Student: The target is an S-adenosyl-L-methionine methyltransferase from Alphaproteobacteria, possibly just one domain, and the binder is a nanobody.

Target: MSRLDSAIRRLQAQRACLNAAAEAVADRPGVVFELGLGNGRTYDHLRESCAGREIFVFERQVAAHPDCVPDDAHLYLGDVLETLPQAAERFAGQVALLHADIGTGDAARNARLAGAIQPFLPHLLVPGGIAVTDQEMPWPDAEQVALPDGVAPGRYFLYRRVSD

Starting design: QVQLVESGGGLVQPGGSLRLSCVDSRSSSNIYAKNWYRQAPGKERELVAALFRNGFALYADSVKGRFTISRDNAKNTVYLQMRDLKPEDTAVYYCNLFDVDAEDDDPWGQGTQVTVSS

Co-folded model of the target and the binder:
Amino acid sequence: MSRLDSAIRRLQAQRACLNAAAEAVADRPGVVFELGLGNGRTYDHLRESCAGREIFVFERQVAAHPDCVPDDAHLYLGDVLETLPQAAERFAGQVALLHADIGTGDAARNARLAGAIQPFLPHLLVPGGIAVTDQEMPWPDAEQVALPDGVAPGRYFLYRRVSD
Amino acid sequence: QVQLVESGGGLVQPGGSLRLSCVDSRSSSNIYAKNWYRQAPGKERELVAALFRNGFALYADSVKGRFTISRDNAKNTVYLQMRDLKPEDTAVYYCNLFDVDAEDDDPWGQGTQVTVSS
């Protein structure tokens, strides 16, 4: 598999998972959280697939094209372990869709960071809300949602907060 | 290597209270969260409470409203105040510090046993 083929498969998987999550929460209230901006591709896609929802982006360093950067009111700039607790005070039970794209080349750090973020998911999500993650982040009563057709297991994870 | 020392456990009747303490000798600005975990025999270790640097606290649903996490930075101590204890709270309780820049997790200490029994 070429590096180009691998990149195409990764982007197709991300798009498929975000589309499935956006559809699954379409009739639920709430905002969108984008953990990790990167070059802004998934944020830009979420603006289309979740049209009408506010999207809040969490990023340490903005490197995306200016057209794919949210305004200051929708940007939590800093370490996610500082900014997510701040957002959690405001948005408890108000997030329809959370996308976490936090992975780096350091698998051990990814797992530690994912473990620190995971407790926020059931706190933030609306009932029936969905987390789309690039790391395993289950919580005790999370529903693991089936991946879309063509998405290989082990790279992306979909979790739903079960309705109270 | 840093060692966390848990204390304050014991035997208590249902409905009782205990306060757990965790002393951390490490002075590091990279500690973003101070956590309490518990592990009952034959079960996986589970997060009970987390206290973040800005003072925000998260609790497992099973303890929400009964447990309070707090800290005394002058004493390098984090506390878990447990009220209205139930038999299902019986476990060994561990503290843990999250350092985002650490290369390895800190080793778990011996913990402190909490037993809720008539």
């Amino acid at each position: 598999m070429s590096r180009l083929d691998s990149a195409i498969r990764r982007l197709q998987a991300q798009r498929a998972c975000l589309n499935a999550a956006a559809e699954a929460v379409a009739d639920r209230p709430g905002v969108v959280f984008e953990l990790g901006l990167g070059n802004g591709r998934t944020y830009d896609h979420l603006r289309e697939s979740c049209a009408g929802r506010e999207i809040f982006v969490f990023e340490r360093q903005v490197a995306a094209h200016p057209d794919c950067v949210p305004d200051d009111a929708h940007l939590y700039l800093g370490d996610v372990l500082e900014t997510l607790p701040q957002a959690a005070e405001r948005f408890a039970g108000q997030v329809a869709l959370l996308h976490a794209d936090i992975g780096t080349g350091d698998a051990a750090r990814n797992a530690r960071l994912a473990g620190a973020i995971q407790p926020f998911l059931p706190h933030l999500l609306v009932p029936g809300g969905i987390a789309v993650t690039d790391q395993e982040m289950p919580w005790p009563d999370a529903e693991q949602v089936a991946l879309p057709d063509g998405v290989a297991p082990g790279r992306y994870f979909l979790y739903r907060r079960v309705s109270d | 290597q840093v060692q966390l020392v848990e204390s304050g456990g014991g035997l208590v009747q249902p409905g009782g209270s205990l306060r757990l303490s965790c002393v951390d000798s490490r002075s590091s600005s990279n500690i973003y969260a101070k956590n309490w975990y518990r592990q009952a025999p034959g079960k996986e270790r589970e997060l009970v409470a987390a206290l973040f640097r800005n003072g925000f606290a998260l609790y497992a649903d099973s303890v929400k409203g009964r447990f309070t996490i707090s800290r005394d930075n002058a004493k390098n101590t984090v506390y878990l105040q447990m009220r209205d204890l139930k038999p299902e709270d019986t476990a060994v309780y561990y503290c843990n510090l999250f350092d985002v820049d650490a290369e390895d997790d800190d080793p778990w200490g011996q913990g402190t046993q909490v037993t809720v029994s008539s």

How does the nanobody sit?

Tutor: It lies across a mostly helical surface. Numbering each chain sequentially, without an antibody scheme, its CDR1 meets target D79, L81 and E82, CDR2 covers the patch around P85, F120 and H123, and CDR3 reaches R109, R112 and A116. All structures and binding effects here are computed from modelled interfaces, not measured. Each round is compared with the parent sequence, the best design so far.

Student: Round one is R53L/N54K/F56W/F98Y. Binder R53 forms a salt bridge with target E82, and N54 grazes P85 and Q86. F56 rests on P85, A88, E89, F120 and H123, and F98 on L81, R112 and A116.

Tutor: Predicted affinity falls sharply, and the model finds no reliable pose. Larger rings may fit poorly, but four simultaneous substitutions obscure the cause.

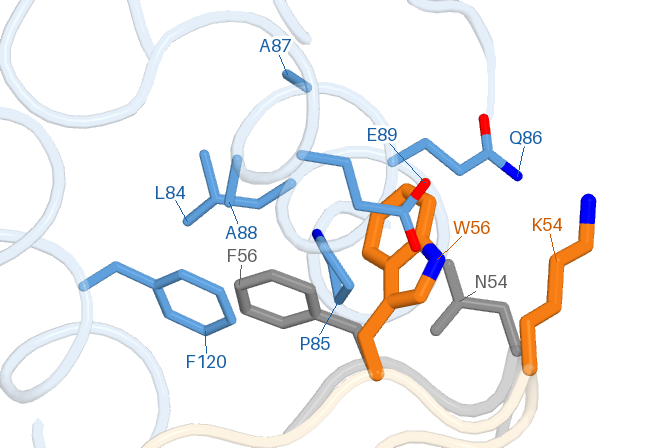
Binder F56W and N54K are overlaid on the parent's pose near target P85, E89 and F120, with old side chains gray, new ones orange and target residues blue. Throughout, dashed lines are the polar contacts of just the one model drawn; the discussion ignores those that don't recur across predictions.

Student: What about R53Y/F98E, replacing the same salt bridge and CDR3 ring?

Tutor: It is predicted to bind far more weakly, with no settled placement. Glutamate might suit target R112, but probably not nonpolar L81 and A116, and R53Y may contribute too.

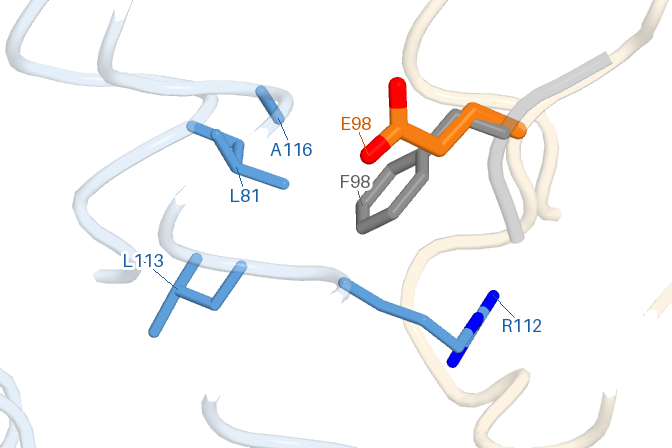
F98E is overlaid on the parent's pose beside target L81, R112 and A116.

Student: And F52M/D105V? Binder F52 touches target P85 and F120, while D105 pairs with R112.

Tutor: Computed binding holds about level, so the parent sequence stays. M52 keeps both contacts, as a flexible hydrophobic side chain can. V105 loses R112, but binder V100 gains a backbone hydrogen bond to it, perhaps compensating.

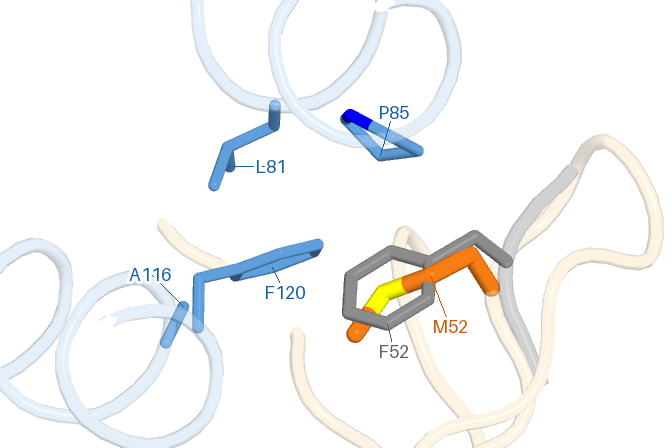
F52M is shown with target P85 and F120.

Student: What does F98D do alone, where the ring meets target L81, R112 and A116?

Tutor: The design is much less likely to bind, by the model, and its pose is uncertain. This isolates position 98: a short, charged side chain probably cannot replace the hydrophobic packing, even beside an arginine.

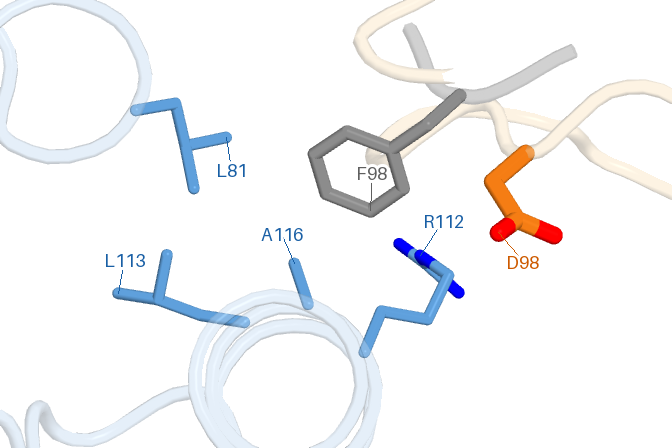
F98D appears among target L81, R112, L113 and A116.

Student: Next is K34S/R53N/A57R/L58I. Binder K34 and A57 have no steady contacts, R53 pairs with target E82, and L58 lies against P119, F120 and H123.

Tutor: Predicted affinity falls, and no dependable pose emerges. Isoleucine branches nearer the backbone than leucine and may fit differently, though any of the four could matter.

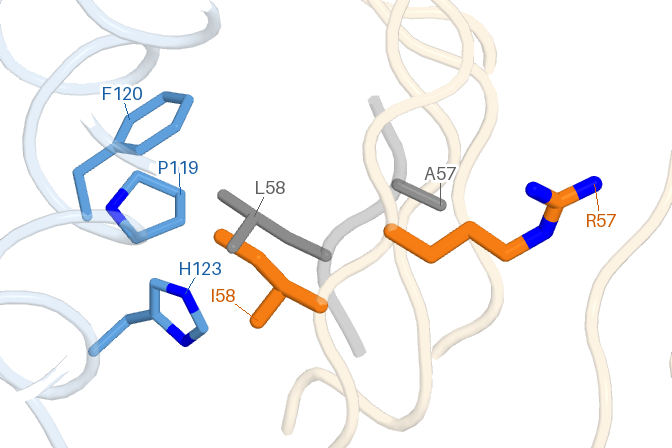
L58I and A57R are shown near target P119, F120 and H123.

Student: How about N54E/L58D, at the light contact with target P85 and Q86 and the leucine against F120?

Tutor: Computed binding goes down steeply, without a convincing pose. Aspartate would put charge on a largely nonpolar patch, and glutamate might be repelled by target E82 and E89.

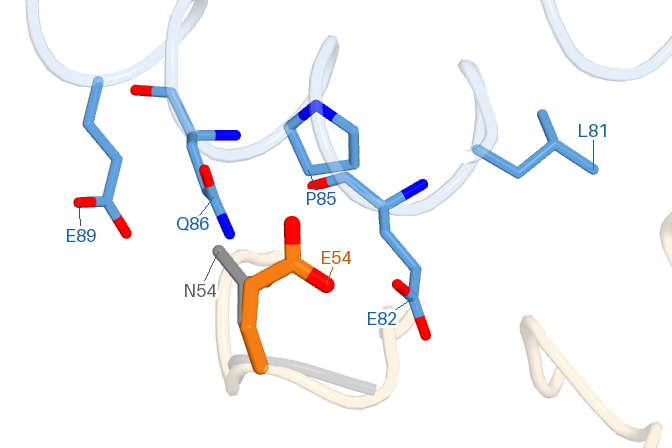
N54E is overlaid on the parent's pose near target E82, P85 and E89.

Student: Then F52T/F56T/L58A/D99I? The first three cover target F120 and its surroundings, and D99 makes a backbone hydrogen bond to R112.

Tutor: This is predicted to bind much more weakly, and the model cannot place it securely. Shrinking three hydrophobic side chains together probably strips away much of CDR2's packing.

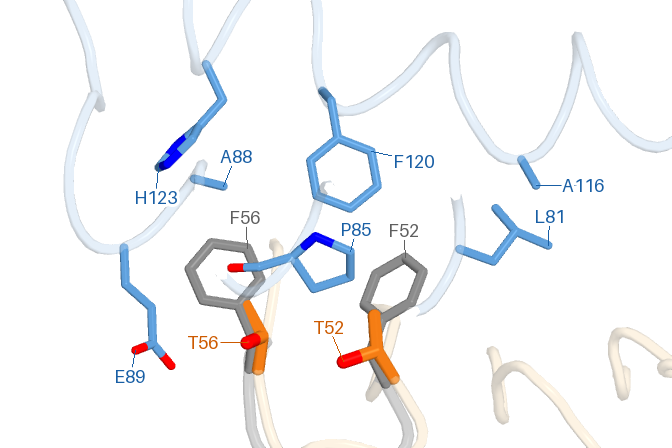
F56T and F52T are overlaid on the parent's pose by target P85, F120 and H123.

Student: What of L58F/F98L/A102T/D105E? L58 and F98 pack against target F120 and A116 respectively, among others, while A102 and D105 hold R112.

Tutor: Predicted affinity is about unchanged, and the parent sequence stays. F58 keeps only P119, L98 only A116, and T102 the backbone hydrogen bond. E105 loses R112, and binder L47 loses P119. These thinner contacts don't explain the level result.

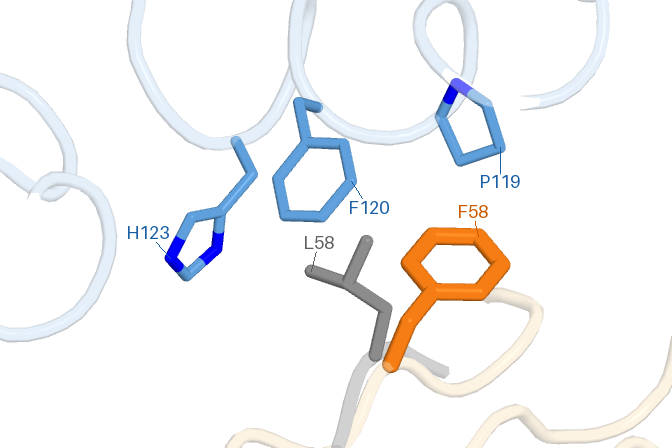
L58F is shown beside target P119, F120 and H123.

Student: And L58F alone, at that leucine's contact with target P119, F120 and H123?

Tutor: Computed binding goes down a long way, leaving no trustworthy pose. Since the previous combination tolerates it, the ring's fit seems to depend on the rest of the binder.

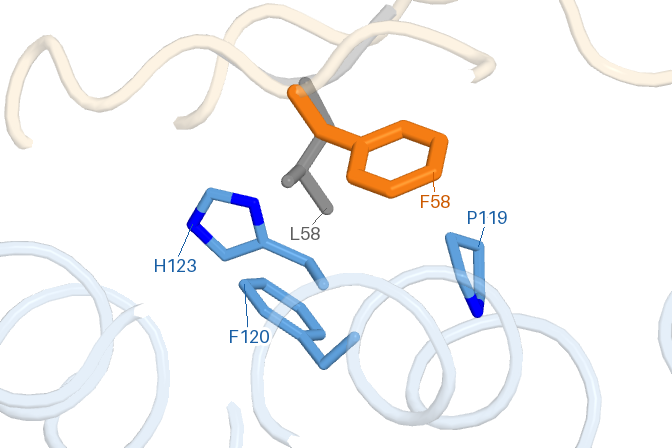
The lone L58F substitution faces target P119, F120 and H123.

Student: What happens with A33S? Binder A33 makes no lasting target contact.

Tutor: Predicted affinity rises, and this becomes the parent sequence. S33 makes no lasting contact either, so contacts don't explain the gain. Its hydroxyl might influence the shape of CDR1.

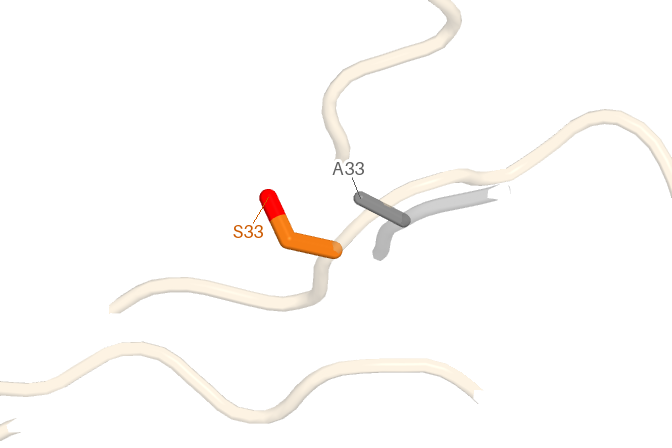
A33S is shown with no target residue near enough to draw.

Student: On that parent, what about L58F/A102I, changing the leucine on target F120 and the alanine whose backbone bonds to R112?

Tutor: By the model, it is far less likely to bind, and its placement is unresolved. L58F alone behaves similarly in the earlier parent, so A102I need not be responsible.

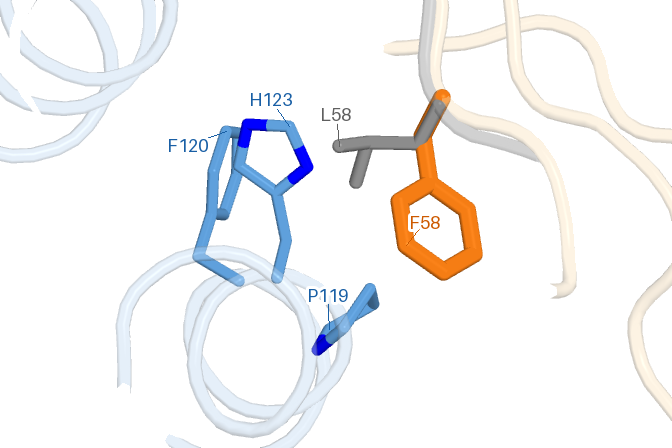
L58F is overlaid on the parent's pose at target P119, F120 and H123.

Student: And R53N alone? In this parent, R53 only brushes target E82.

Tutor: Computed binding hardly moves, so it is not kept. N53 has no steady contact. Binder V100 gains packing on target R109 and L113, A102 loses its bond to R112, and binder D61 nears like-charged target D141. The arginine seems dispensable here.

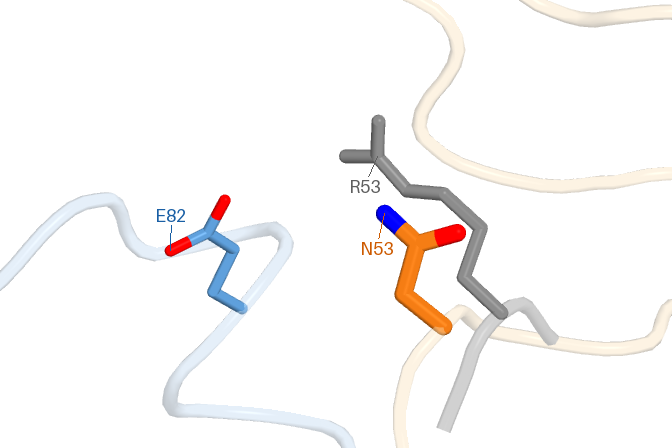
R53N is shown with target E82.

Student: Next comes Y32R/L58F/D99W/A102Y. Y32 now touches target L81 and A116, hydrogen bonding to the latter's backbone. L58 lies on F120, and D99 and A102 bond to R112 through their backbones.

Tutor: Predicted affinity falls heavily, with no credible pose. Three new rings may crowd the interface, and the effect of Y32R cannot be separated from theirs.

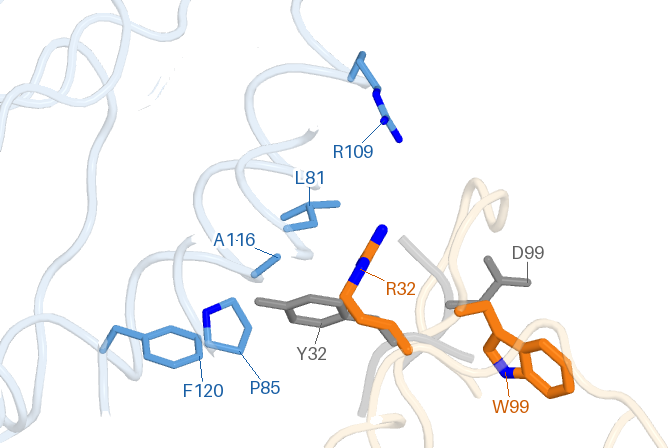
Y32R and D99W are overlaid on the parent's pose near target L81, R109 and A116.

Student: What about N54Y, where the asparagine just skims target P85 and Q86?

Tutor: It is predicted to bind far more weakly, and the pose is unreliable. A lightly touching position need not have spare room: tyrosine may be too bulky for this turn.

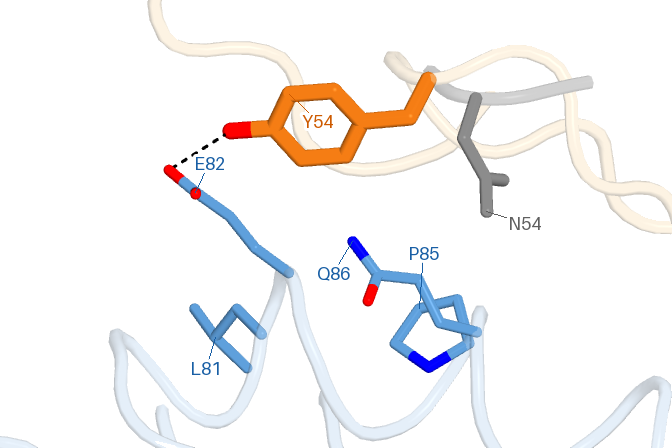
N54Y appears near target E82, P85 and Q86.

Student: And Y32D/F56S/D101Q/E103D? Y32 meets target L81 and A116, and F56 covers A88, E89, F120 and H123. D101 forms a salt bridge with R109, while E103 grazes R112.

Tutor: Computed binding goes down greatly, with no clear pose. Losing two rings probably costs packing, and D32 may be repelled by target D79 and E82.

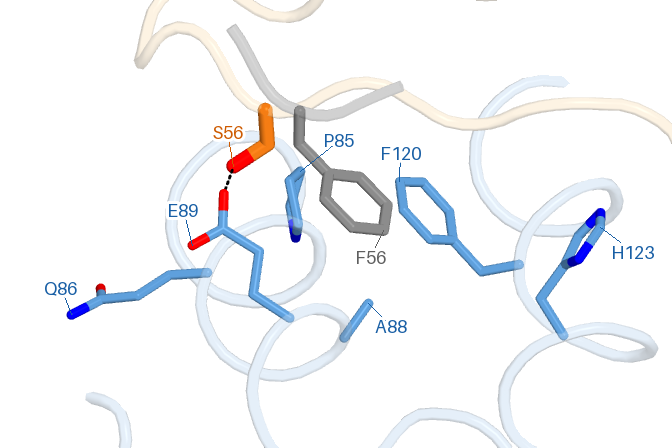
F56S is shown among target A88, E89, F120 and H123.

Student: How does F52Y/V100L fare? F52 rests on target P85 and F120, and V100 on L81.

Tutor: Predicted affinity rises substantially, making this the parent sequence. Y52 keeps both contacts. L100 reaches L81, R109, R112 and L113, with a backbone hydrogen bond to R112, and binder N54 now packs against P85. Leucine's longer reach plausibly helps, but neither substitution is tested alone.

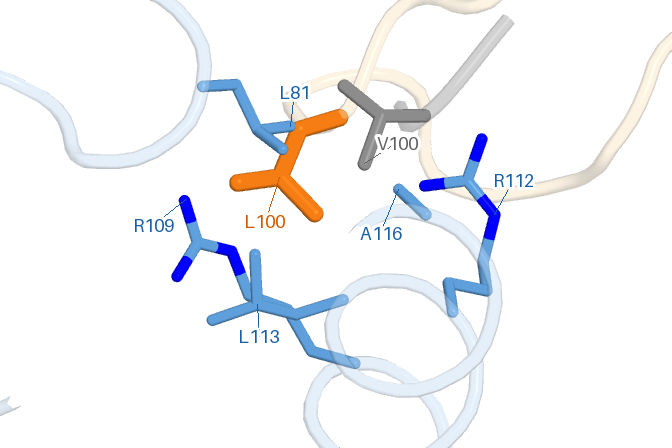
V100L is shown with target L81, R109, R112 and L113.

Student: Then Y32R/R53N/D101G/E103S? Y32 now hydrogen bonds to target D79 and touches L81 and E82. R53 pairs with E82, D101 with R109, and E103 has no steady partner.

Tutor: It is predicted to bind more tightly and becomes the parent sequence. R32 forms salt bridges with both D79 and E82 while touching L81. N53 hydrogen bonds to E82, and N54 to the backbone of P85. G101 gives up R109, S103 grazes R112, and L100 loses L81 and L113. One arginine serving two acids may outweigh those losses, though the four share the credit.

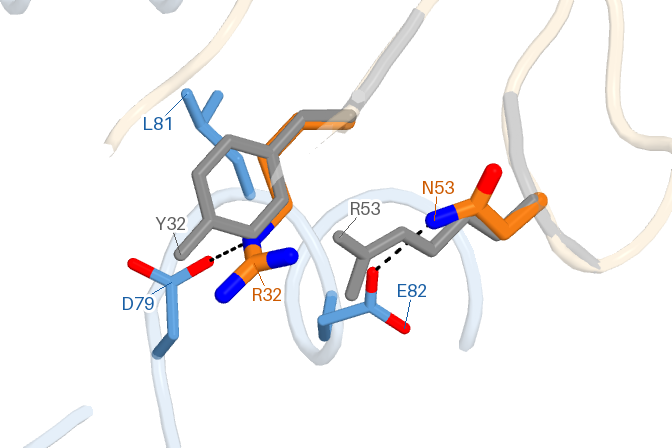
Y32R and R53N are shown with target D79, L81 and E82.

Student: What about I31V/F98V/L100V/S103P? I31 and S103 lightly touch target E82 and R112 respectively. F98 sits on L81, R112 and A116, and L100's backbone bonds to R109.

Tutor: The design is much less likely to bind, by the model, and lacks a dependable pose. The smaller valines may leave gaps, and proline may distort CDR3.

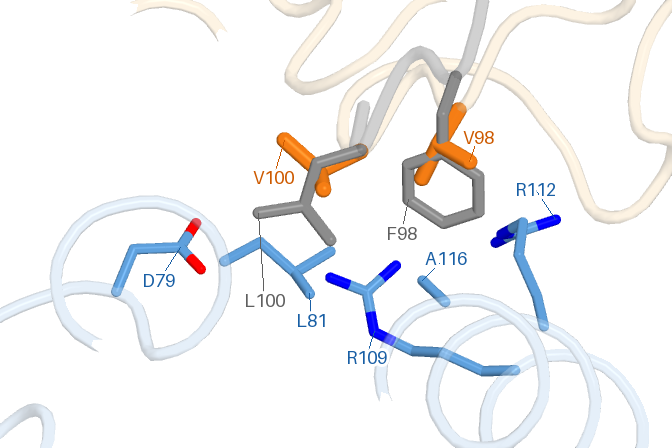
F98V and L100V are shown near target L81, R109, R112 and A116.

Student: Which design comes out best overall?

Tutor: The one carrying Y32R/A33S/F52Y/R53N/V100L/D101G/E103S. It is predicted to bind far more tightly than the start, with a confidently modelled interface.

Final design: QVQLVESGGGLVQPGGSLRLSCVDSRSSSNIRSKNWYRQAPGKERELVAALYNNGFALYADSVKGRFTISRDNAKNTVYLQMRDLKPEDTAVYYCNLFDLGASDDDPWGQGTQVTVSS

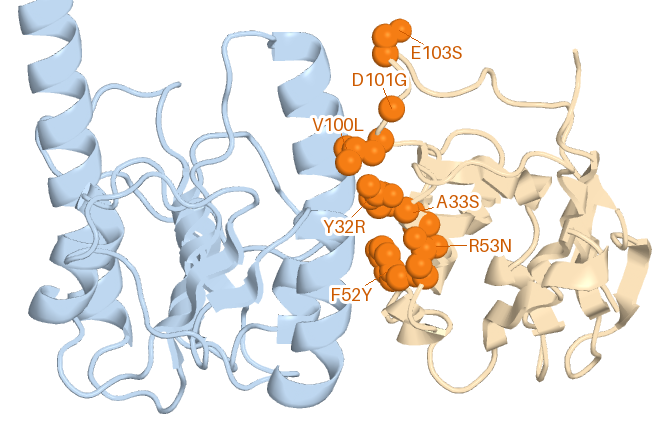
The final complex shows the target in pale blue and the binder in pale orange, with side chains that differ from the start as orange spheres.

Student: So what does this target want from a binder?

Tutor: The predictions favor hydrophobic cover for target P85, P119, F120 and H123, supplied by binder Y52, F56 and L58, with framework L47 alongside. They favor F98 against L81, R112 and A116, and CDR3 backbone hydrogen bonds to R109 and R112, with D105 adding a seemingly optional salt bridge. In combination, they favor leucine at 100, arginine at 32 facing acidic D79 and E82, and hydrogen-bonding asparagines at 53 and 54. Serine at 33 helps without a steady contact.

They disfavor an acid at 98, tyrosine at 54 and, in most settings, phenylalanine at 58. Combinations that shrink the CDR2 hydrophobic residues or put charge in their place also fare poorly, so the predictions favor preserving that packing and adjusting the polar contacts around it.